The target was a helix-turn-helix domain-containing protein from Sphingomonadales. The site was a largely helical surface on which hydrophobic side chains lay among polar and charged ones, bordered by loops. The binder was a nanobody (VHH), numbered here sequentially along its chain. All structures and binding effects described were predicted by computation, and none was measured in the laboratory.

Target sequence: MAQTATNQGLKEMQRKTLKVKEVAQALGISRTTIYKLISQGELQRIKLGASTLIAAESVDALLQRHAV

Starting nanobody sequence: EVQLVESGGGLVQPGGSLRLSCAASGRTFSLKVMAWFRQAPGQEREFVAGILLGIGRLLYADSVRGRFTNSRDNSKNTLYLQMNSLRAEDTAVYYCAALARISSLGILSSRGYDYWGQGTLVTVSS

Modelled complex:
């Protein structure tokens, strides 16, 4: 039986890490602002050797935070 | 300017499915987020599903997770919402929305969105 893809399954198939440059471009902010958000704990950095990546779930959390 | 036109609403029984479309035109290259909101009578517009366009990142309200799928056609400026396992509480006018600049309001607040369609009515009733 073929497994039925669900929104839960689609979420799990989404990329878990993102490059700093692509996050900056997608959010419309500078790379300097990305590193500021990391230092403030608003985005989560993942270091793989010399590379700096962004945890995709931290981008989701940032986008979902809002003033009440 | 950006123009958004929704289609695909209608009457469906509980457990049924509908597919909504939102056609975007104009200066669409400036957009950062496209999203679906819905509004039931006497309620505020609530976020349903969104996409961060530059990387294709999909986000969903908890109430629709597992039942609704947001997607887009990369060669067209069209956002789709596939709605499965529909329930009576999904009855609402569904709006397509877009923004060109993400603000401190985030993407869940309707106040952060610059562009809106006219809406398409979805009724889930036996």
């Amino acid at each position: 039986m073929a497994q039925t893809a669900t929104n839960q399954g689609l979420k799990e198939m989404q990329r878990k890490t993102l490059k700093v440059k692509e996050v900056a471009q997608a959010l419309g902010i500078s790379r300097t602002t990305i590193y500021k958000l990391i230092s403030q704990g608003e985005l989560q950095r993942i270091k793989l050797g010399a590379s700096t990546l962004i945890a995709a779930e931290s981008v989701d959390a940032l986008l979902q935070r809002h003033a009440v | 300017e950006v123009q958004l036109v929704e289609s695909g609403g209608g009457l469906v029984q509980p457990g049924g499915s509908l597919r909504l479309s939102c056609a975007a035109s104009g200066r669409t290259f400036s957009l950062k987020v496209m999203a679906w909101f819905r509004q039931a009578p006497g309620q505020e517009r609530e976020f349903v599903a969104g996409i961060l366009l530059g990387i294709g990142r999909l986000l969903y309200a908890d109430s629709v997770r597992g039942r609704f799928t947001n997607s887009r056609d990369n060669s067209k400026n069209t956002l789709y919402l596939q709605m499965n396992s529909l329930r009576a509480e999904d009855t609402a006018v569904y709006y397509c929305a877009a923004l060109a600049r993400i603000s401190s309001l985030g993407i869940l607040s309707s106040r952060g969105y610059d562009y809106w369609g006219q809406g398409t009515l979805v009724t889930v009733s036996s």

In the starting model, the nanobody's CDR2 loop lay against target Gln14, Arg15, Leu18, Glu22, Ala26, Leu27, Ala56, Asp60, Leu63 and Gln64. CDR3 met target Leu27, Leu63, Gln64 and His66, and the framework reached target Asn7 and Leu10. Each design made one replacement in the parent sequence, meaning the best sequence up to that point, and was compared with it.

## Design 1: Gly54Lys

Gly54Lys, in CDR2, gave higher predicted affinity than the starting sequence. The glycine had only grazed target Ala26, whereas lysine packed against both Gln25 and Ala26. Its long aliphatic stem probably covered helix surface that glycine had left open. Elsewhere, binder Leu52 moved from target Leu27 to Leu63, and binder Leu108 left target His66. This design became the parent sequence.

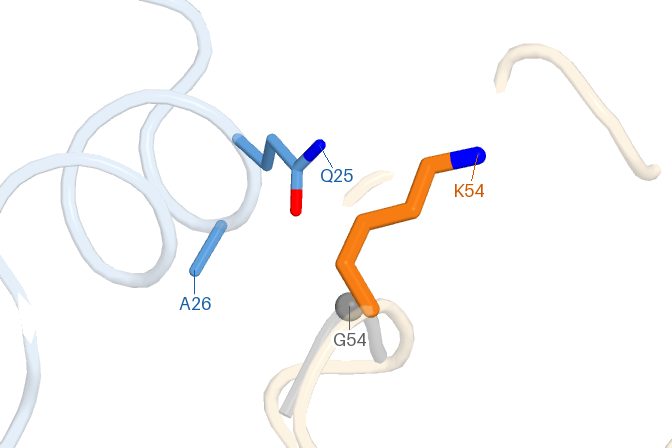
Gly54Lys beside target Gln25 and Ala26, with the old side chain in gray, the new one in orange and target residues in blue. Here and below, any dashes link polar atoms that lie close in one sampled model; the text follows the consensus of the predictions, so the two can differ.

## Design 2: Gly106Arg

Predicted binding was much weaker with Gly106Arg in CDR3. Glycine had lightly touched target Leu63, while arginine only brushed His66, and the pose shifted. Binder Leu59 and Leu105 gained hydrophobic contacts, but Leu52 lost target Leu63 and Lys54 lost target Gln25 and Ala26. The loop may have needed glycine's small size or backbone freedom to seat itself. The replacement was dropped.

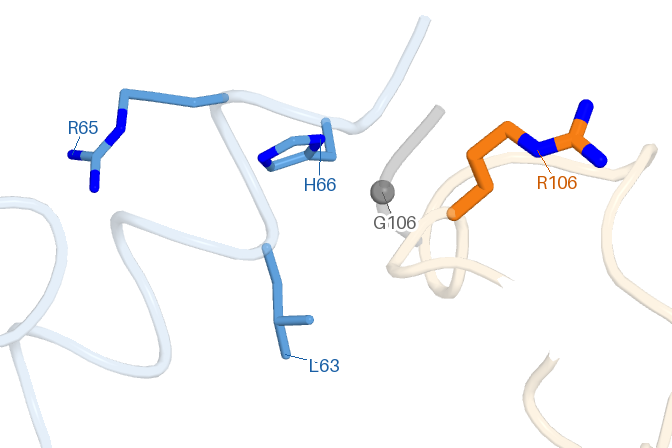
Gly106Arg with target Leu63, Arg65 and His66.

## Design 3: Leu58Met

Leu58Met, in CDR2, left predicted affinity about the same. Methionine kept the backbone hydrogen bond to target Gln14 but lost leucine's packing against that residue. The backbone bond, which either amino acid could supply, seemed to matter more than the side-chain contact. The parent sequence kept leucine.

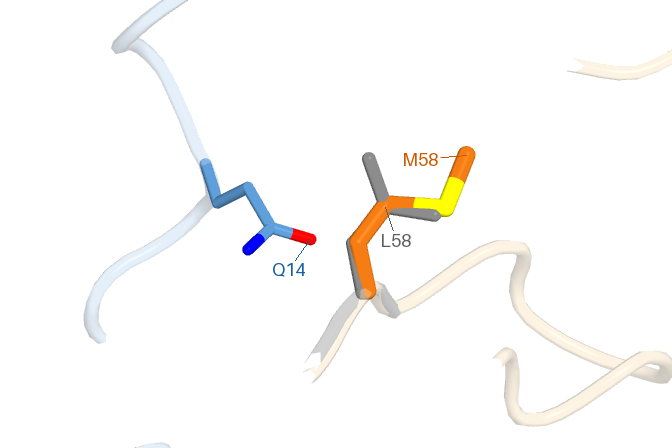
Leu58Met next to target Gln14.

## Design 4: Arg57Lys

The CDR2 replacement Arg57Lys led to far lower predicted affinity and was not retained. Arginine had packed against target Gln14, Ala56 and Asp60, hydrogen-bonded to the Arg15 backbone and formed a salt bridge with Asp60. The lysine complex could not be modelled with confidence, so its contacts were unknown. Positive charge alone was apparently insufficient, perhaps because lysine's single amino group could not bridge partners as the broad guanidinium group did.

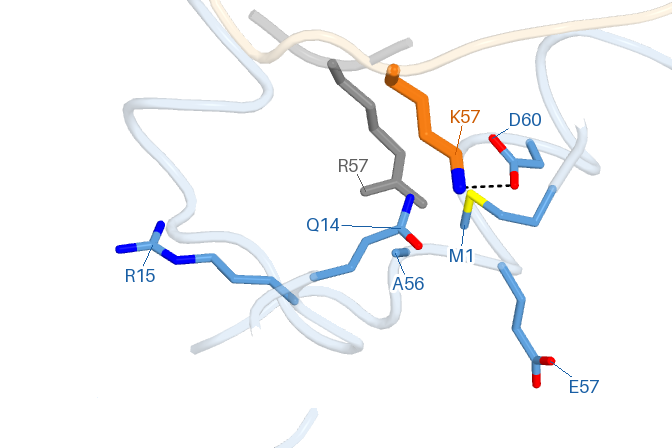
Arg57Lys amid target Gln14, Arg15, Ala56, Glu57 and Asp60.

## Design 5: Arg57His

With Arg57His, predicted binding was far weaker than that of the parent sequence. Histidine still packed against target Gln14 and made a hydrogen bond to Asp60, but the salt bridge, the bond to the Arg15 backbone and the packing against Ala56 and Asp60 disappeared. A shorter, mostly neutral side chain seemed able to do only part of arginine's work. Arginine stayed.

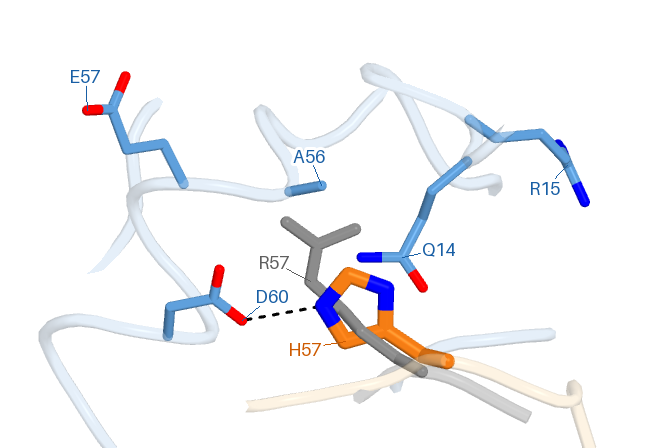
Arg57His with target Gln14, Arg15, Ala56, Glu57 and Asp60.

## Design 6: Arg57Ile

Arg57Ile lowered predicted affinity sharply and was discarded. No reliable binding arrangement emerged, which left the explanation to general chemistry. Isoleucine's short, nonpolar side chain could neither pair with target Asp60 nor donate a hydrogen bond to the Arg15 backbone.

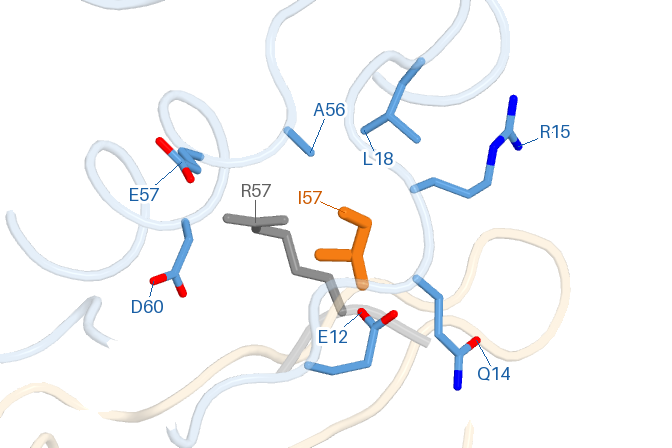
Arg57Ile among target residues including Gln14, Arg15, Ala56 and Asp60.

## Design 7: Gly56Leu

Placing leucine in CDR2 through Gly56Leu made predicted binding much weaker. Glycine had skimmed target Gln14, and leucine made only marginal contact with Glu12 and Gln14. Binder Leu52 regained target Leu27, while Lys54 lost Gln25. The added bulk found no real packing partner and may have disturbed the loop next to binder Arg57. Glycine was kept.

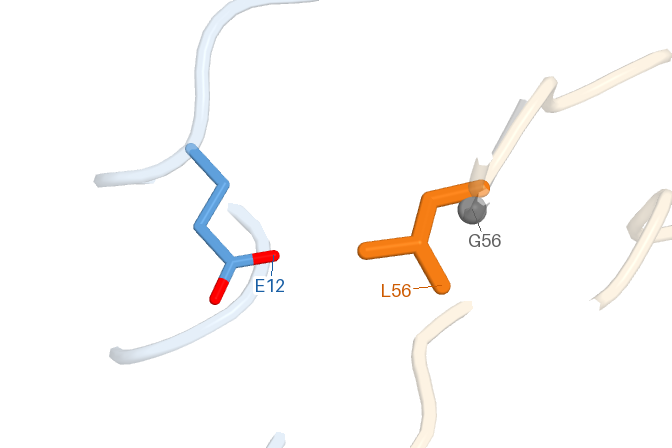
Gly56Leu near target Glu12, with the old binder laid onto the new pose.

## Design 8: Ile107Met

Predicted affinity was lower for Ile107Met, in CDR3, and the design was set aside. Both residues packed against target Leu63 and formed a backbone-to-backbone hydrogen bond with it, and binder Leu52 even gained target Leu27. These contacts did not explain the decline. One possibility was that flexible, unbranched methionine fitted less snugly than isoleucine.

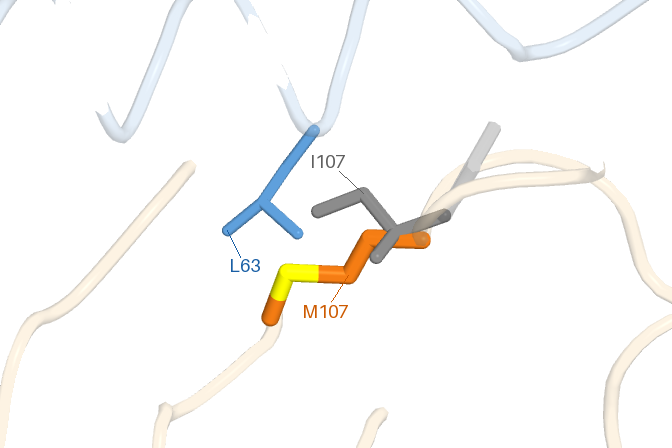
Ile107Met against target Leu63.

## Design 9: Ser109Arg

The CDR3 replacement Ser109Arg made little difference to predicted binding. Serine had no consistent contact with the target, whereas arginine packed against target His66 and hydrogen-bonded to it. At the edge of the site, the cost of desolvating and ordering a long side chain may have offset the new interactions. The parent sequence was unchanged.

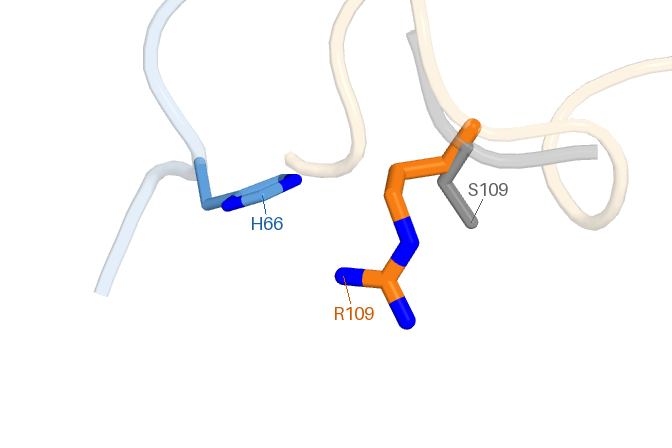
Ser109Arg beside target His66.

## Design 10: Ile107Leu

Ile107Leu roughly matched the parent sequence in predicted affinity. Leucine preserved both the packing against target Leu63 and the backbone hydrogen bond to it. Together with the methionine result, this suggested that the position suited a compact, branched aliphatic side chain, wherever the branch lay. With no gain, isoleucine remained.

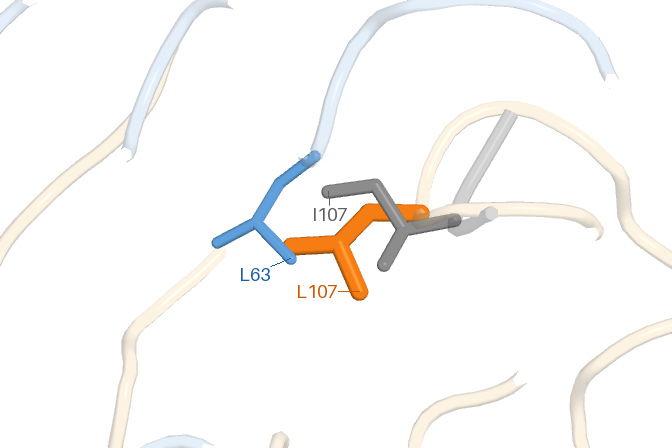
Ile107Leu against target Leu63.

## Design 11: Gly106Ile

Gly106Ile gave much weaker predicted binding and was not carried forward. Isoleucine scarcely reached target His66, and the nanobody shifted. Binder Leu105 picked up target Leu62, but Ile107 lost its backbone bond to target Leu63, Ile102 lost its packing there, and Arg57 no longer packed against target Asp60. Since a charged and a hydrophobic side chain had both displaced the pose, the likely cause was bulk or backbone restriction.

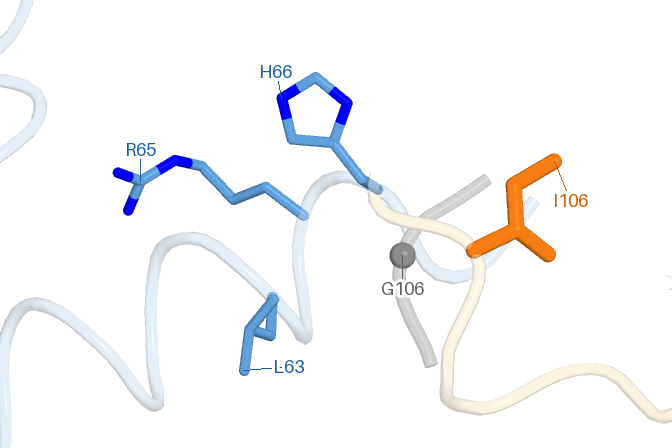
Gly106Ile with target Leu63, Arg65 and His66.

## Design 12: Ser104Val

For Ser104Val, in CDR3, predicted affinity was far lower. Serine had made only slight contact with target His66, and the valine complex could not be placed confidently, so the contacts offered no explanation. A branched, nonpolar residue may have crowded the loop or changed its shape. Serine was retained.

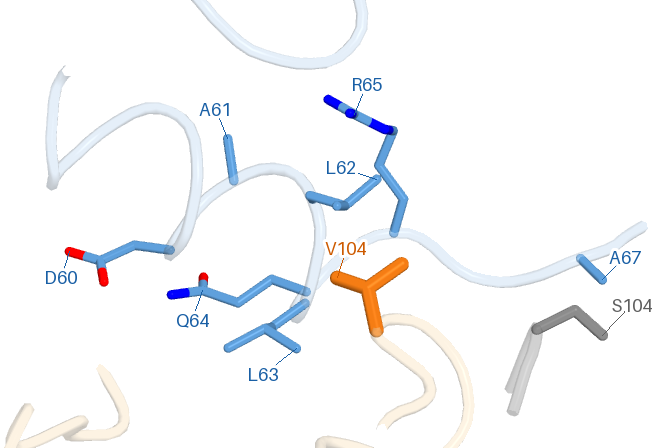
Ser104Val, laid onto the earlier design's pose, near target Asp60 through Arg65 and Ala67.

## Design 13: Leu59Gln

Predicted binding was essentially unchanged by Leu59Gln in CDR2. Leucine had packed against target Asp60, and glutamine kept that contact while adding hydrogen bonds to Asp60 and Gln64. The amide complemented these polar neighbours, but its bonds may merely have replaced bonds to water. The replacement was not adopted.

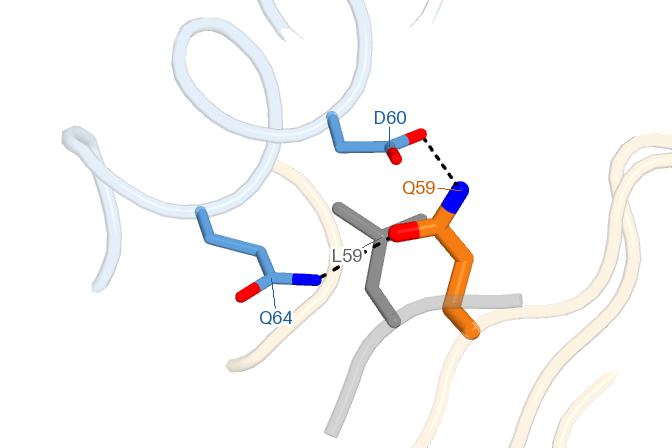
Leu59Gln with target Asp60 and Gln64.

## Design 14: Gly56Arg

Gly56Arg resulted in lower predicted affinity. Like glycine, arginine hardly touched target Gln14. Binder Leu52 gained target Leu27, but the adjacent Arg57 lost its packing against target Asp60. As with leucine here, a larger side chain made no substantial contact of its own and appeared to unsettle nearby CDR2 residues. The parent sequence again kept glycine.

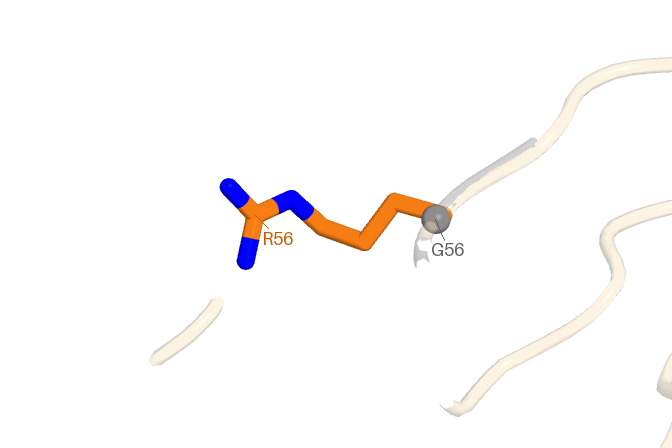
Gly56Arg, with no target residue close enough to be drawn.

## Design 15: Lys32Leu

Lys32Leu, in CDR1, gave stronger predicted binding. Lysine had lain at the fringe of target Gln25, Ala26 and Gly28, and leucine touched the same residues and Leu27 just as lightly. The contacts therefore did not fully account for the gain. A nonpolar side chain may have suited this uncharged patch better than a lysine partly shielded from water. This design became the parent sequence, now carrying Lys32Leu+Gly54Lys.

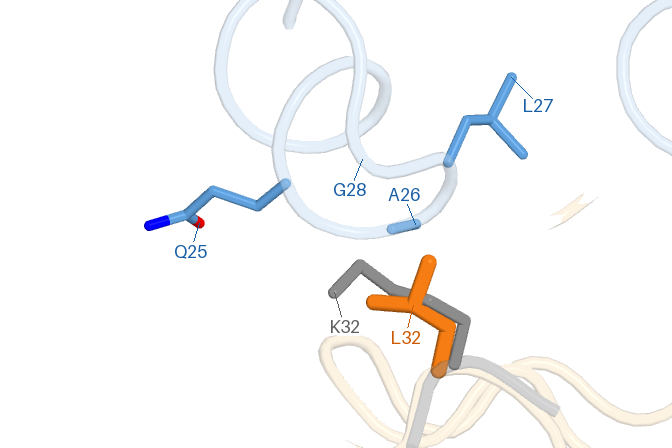
Lys32Leu beside target Gln25, Ala26, Leu27 and Gly28.

## Design 16: Ser103Arg

Ser103Arg, in CDR3, had no appreciable effect on predicted affinity. Neither serine nor arginine made a persistent contact with the target. The side chain probably faced solvent, where extra length and charge were tolerated but contributed nothing. The replacement was not kept.

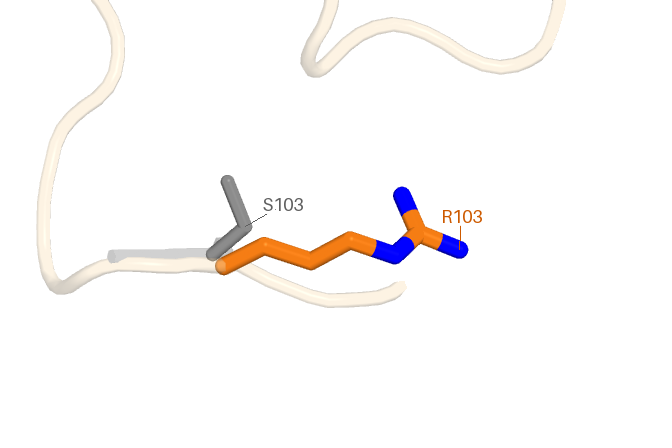
Ser103Arg, with no target residue near enough to be shown.

## Design 17: Gly106Arg

Applied to the parent sequence containing Leu32, Gly106Arg again produced far weaker predicted binding. Arginine now packed against target His66 and Val68, and binder Leu105 and Leu108 also gained contacts. However, the pose shifted, binder Leu52 and Ile102 lost target Leu63, and Arg57 lost its packing against target Asp60. New contacts near the target's C-terminus apparently could not repay losses at the centre of the site. Glycine remained.

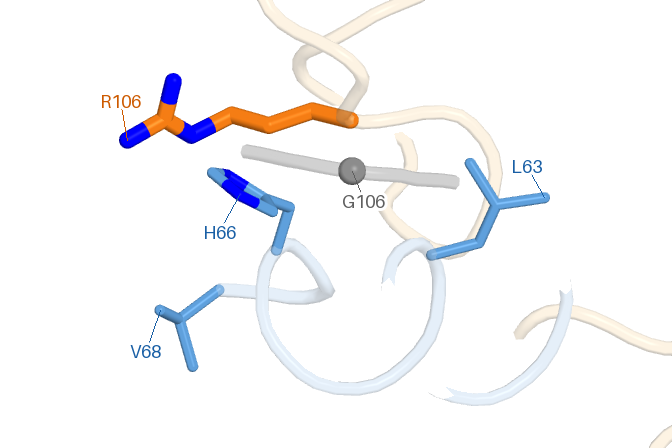
Gly106Arg with target Leu63, His66 and Val68.

## Design 18: Arg57Thr

Predicted affinity was much lower with Arg57Thr, which was discarded. In the parent sequence, arginine packed against target Ala56 and Asp60 and linked the Arg15 backbone to the Asp60 carboxylate. The threonine design yielded no dependable model of the complex. Its short, neutral side chain presumably could not span these partners, in keeping with a need for arginine's reach, charge and hydrogen-bond donors together.

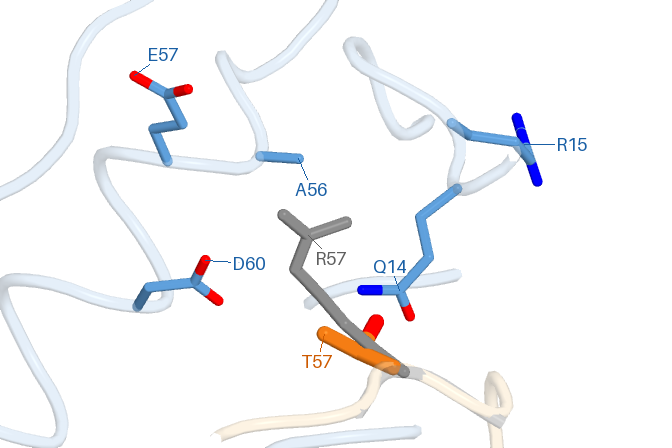
Arg57Thr, laid onto the earlier design's pose, with target Gln14, Arg15, Ala56, Glu57 and Asp60.

## Design 19: Ile107Tyr

Ile107Tyr greatly weakened predicted binding and was not adopted. Tyrosine still packed against target Leu63, but the backbone hydrogen bond was lost. Binder Ile102 also lost Leu63, while Leu108 gained it. The aromatic ring was probably too large for a space that accommodated isoleucine or leucine, and may have pushed the loop out of register.

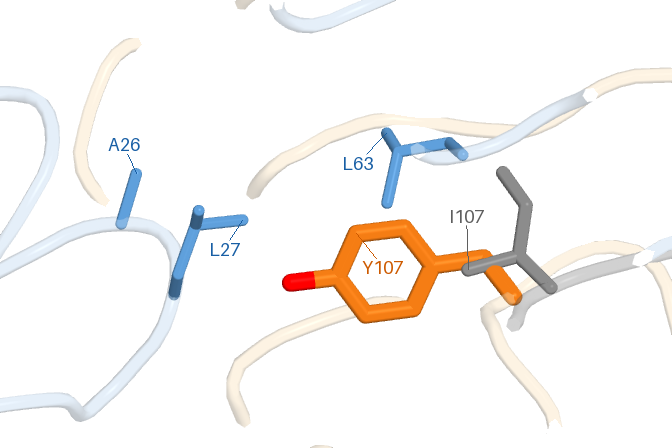
Ile107Tyr near target Ala26, Leu27 and Leu63.

## The resulting sequence and the site's preferences

The best design overall was Design 15, Lys32Leu+Gly54Lys. Its predicted affinity was higher than that of the starting nanobody, and its interface was modelled with confidence.

Final nanobody sequence: EVQLVESGGGLVQPGGSLRLSCAASGRTFSLLVMAWFRQAPGQEREFVAGILLKIGRLLYADSVRGRFTNSRDNSKNTLYLQMNSLRAEDTAVYYCAALARISSLGILSSRGYDYWGQGTLVTVSS

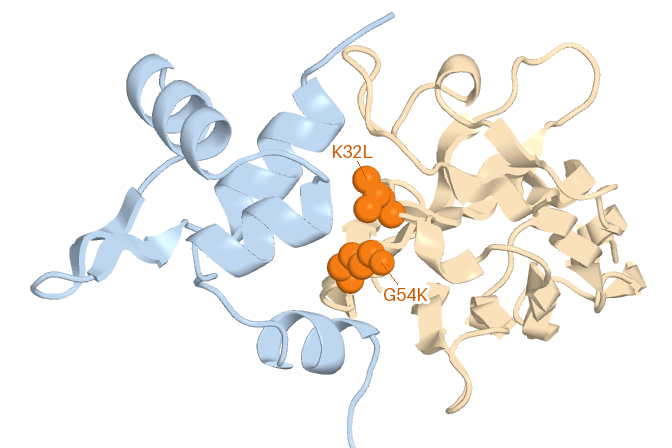
The whole final complex, with the target in pale blue, the binder in pale orange and the side chains that differ from the start as orange spheres.

The predictions favored a polar anchor beside a hydrophobic cluster. The anchor was binder Arg57, which joined target Asp60 to the Arg15 backbone and for which lysine, histidine, isoleucine and threonine were all poor substitutes. The cluster gathered binder Leu52, Ile102 and Ile107 around target Leu63, with Ile102 also reaching Leu27. Position 107 did best with isoleucine or leucine and an intact backbone bond to target Leu63.

Along target Gln25 to Gly28, the predictions favored lysine over glycine at binder position 54 and leucine over lysine at position 32. Binder Ile55 packed against target Leu18, Glu22 and Ala26, Leu108 against Gln64, and the Phe68 backbone bonded to Asn7, although these positions were never varied. Binder positions 58, 59, 103 and 109 each tolerated the replacement tried, and the hydrogen bonds added at 59 and 109 brought no predicted gain.

The predictions disfavored bulky side chains in place of binder Gly56 or Gly106, valine in place of Ser104, and methionine or especially tyrosine at position 107. Above all, they favored keeping the Arg57 anchor and the packing around target Leu63 intact over adding contacts at the edge of the site.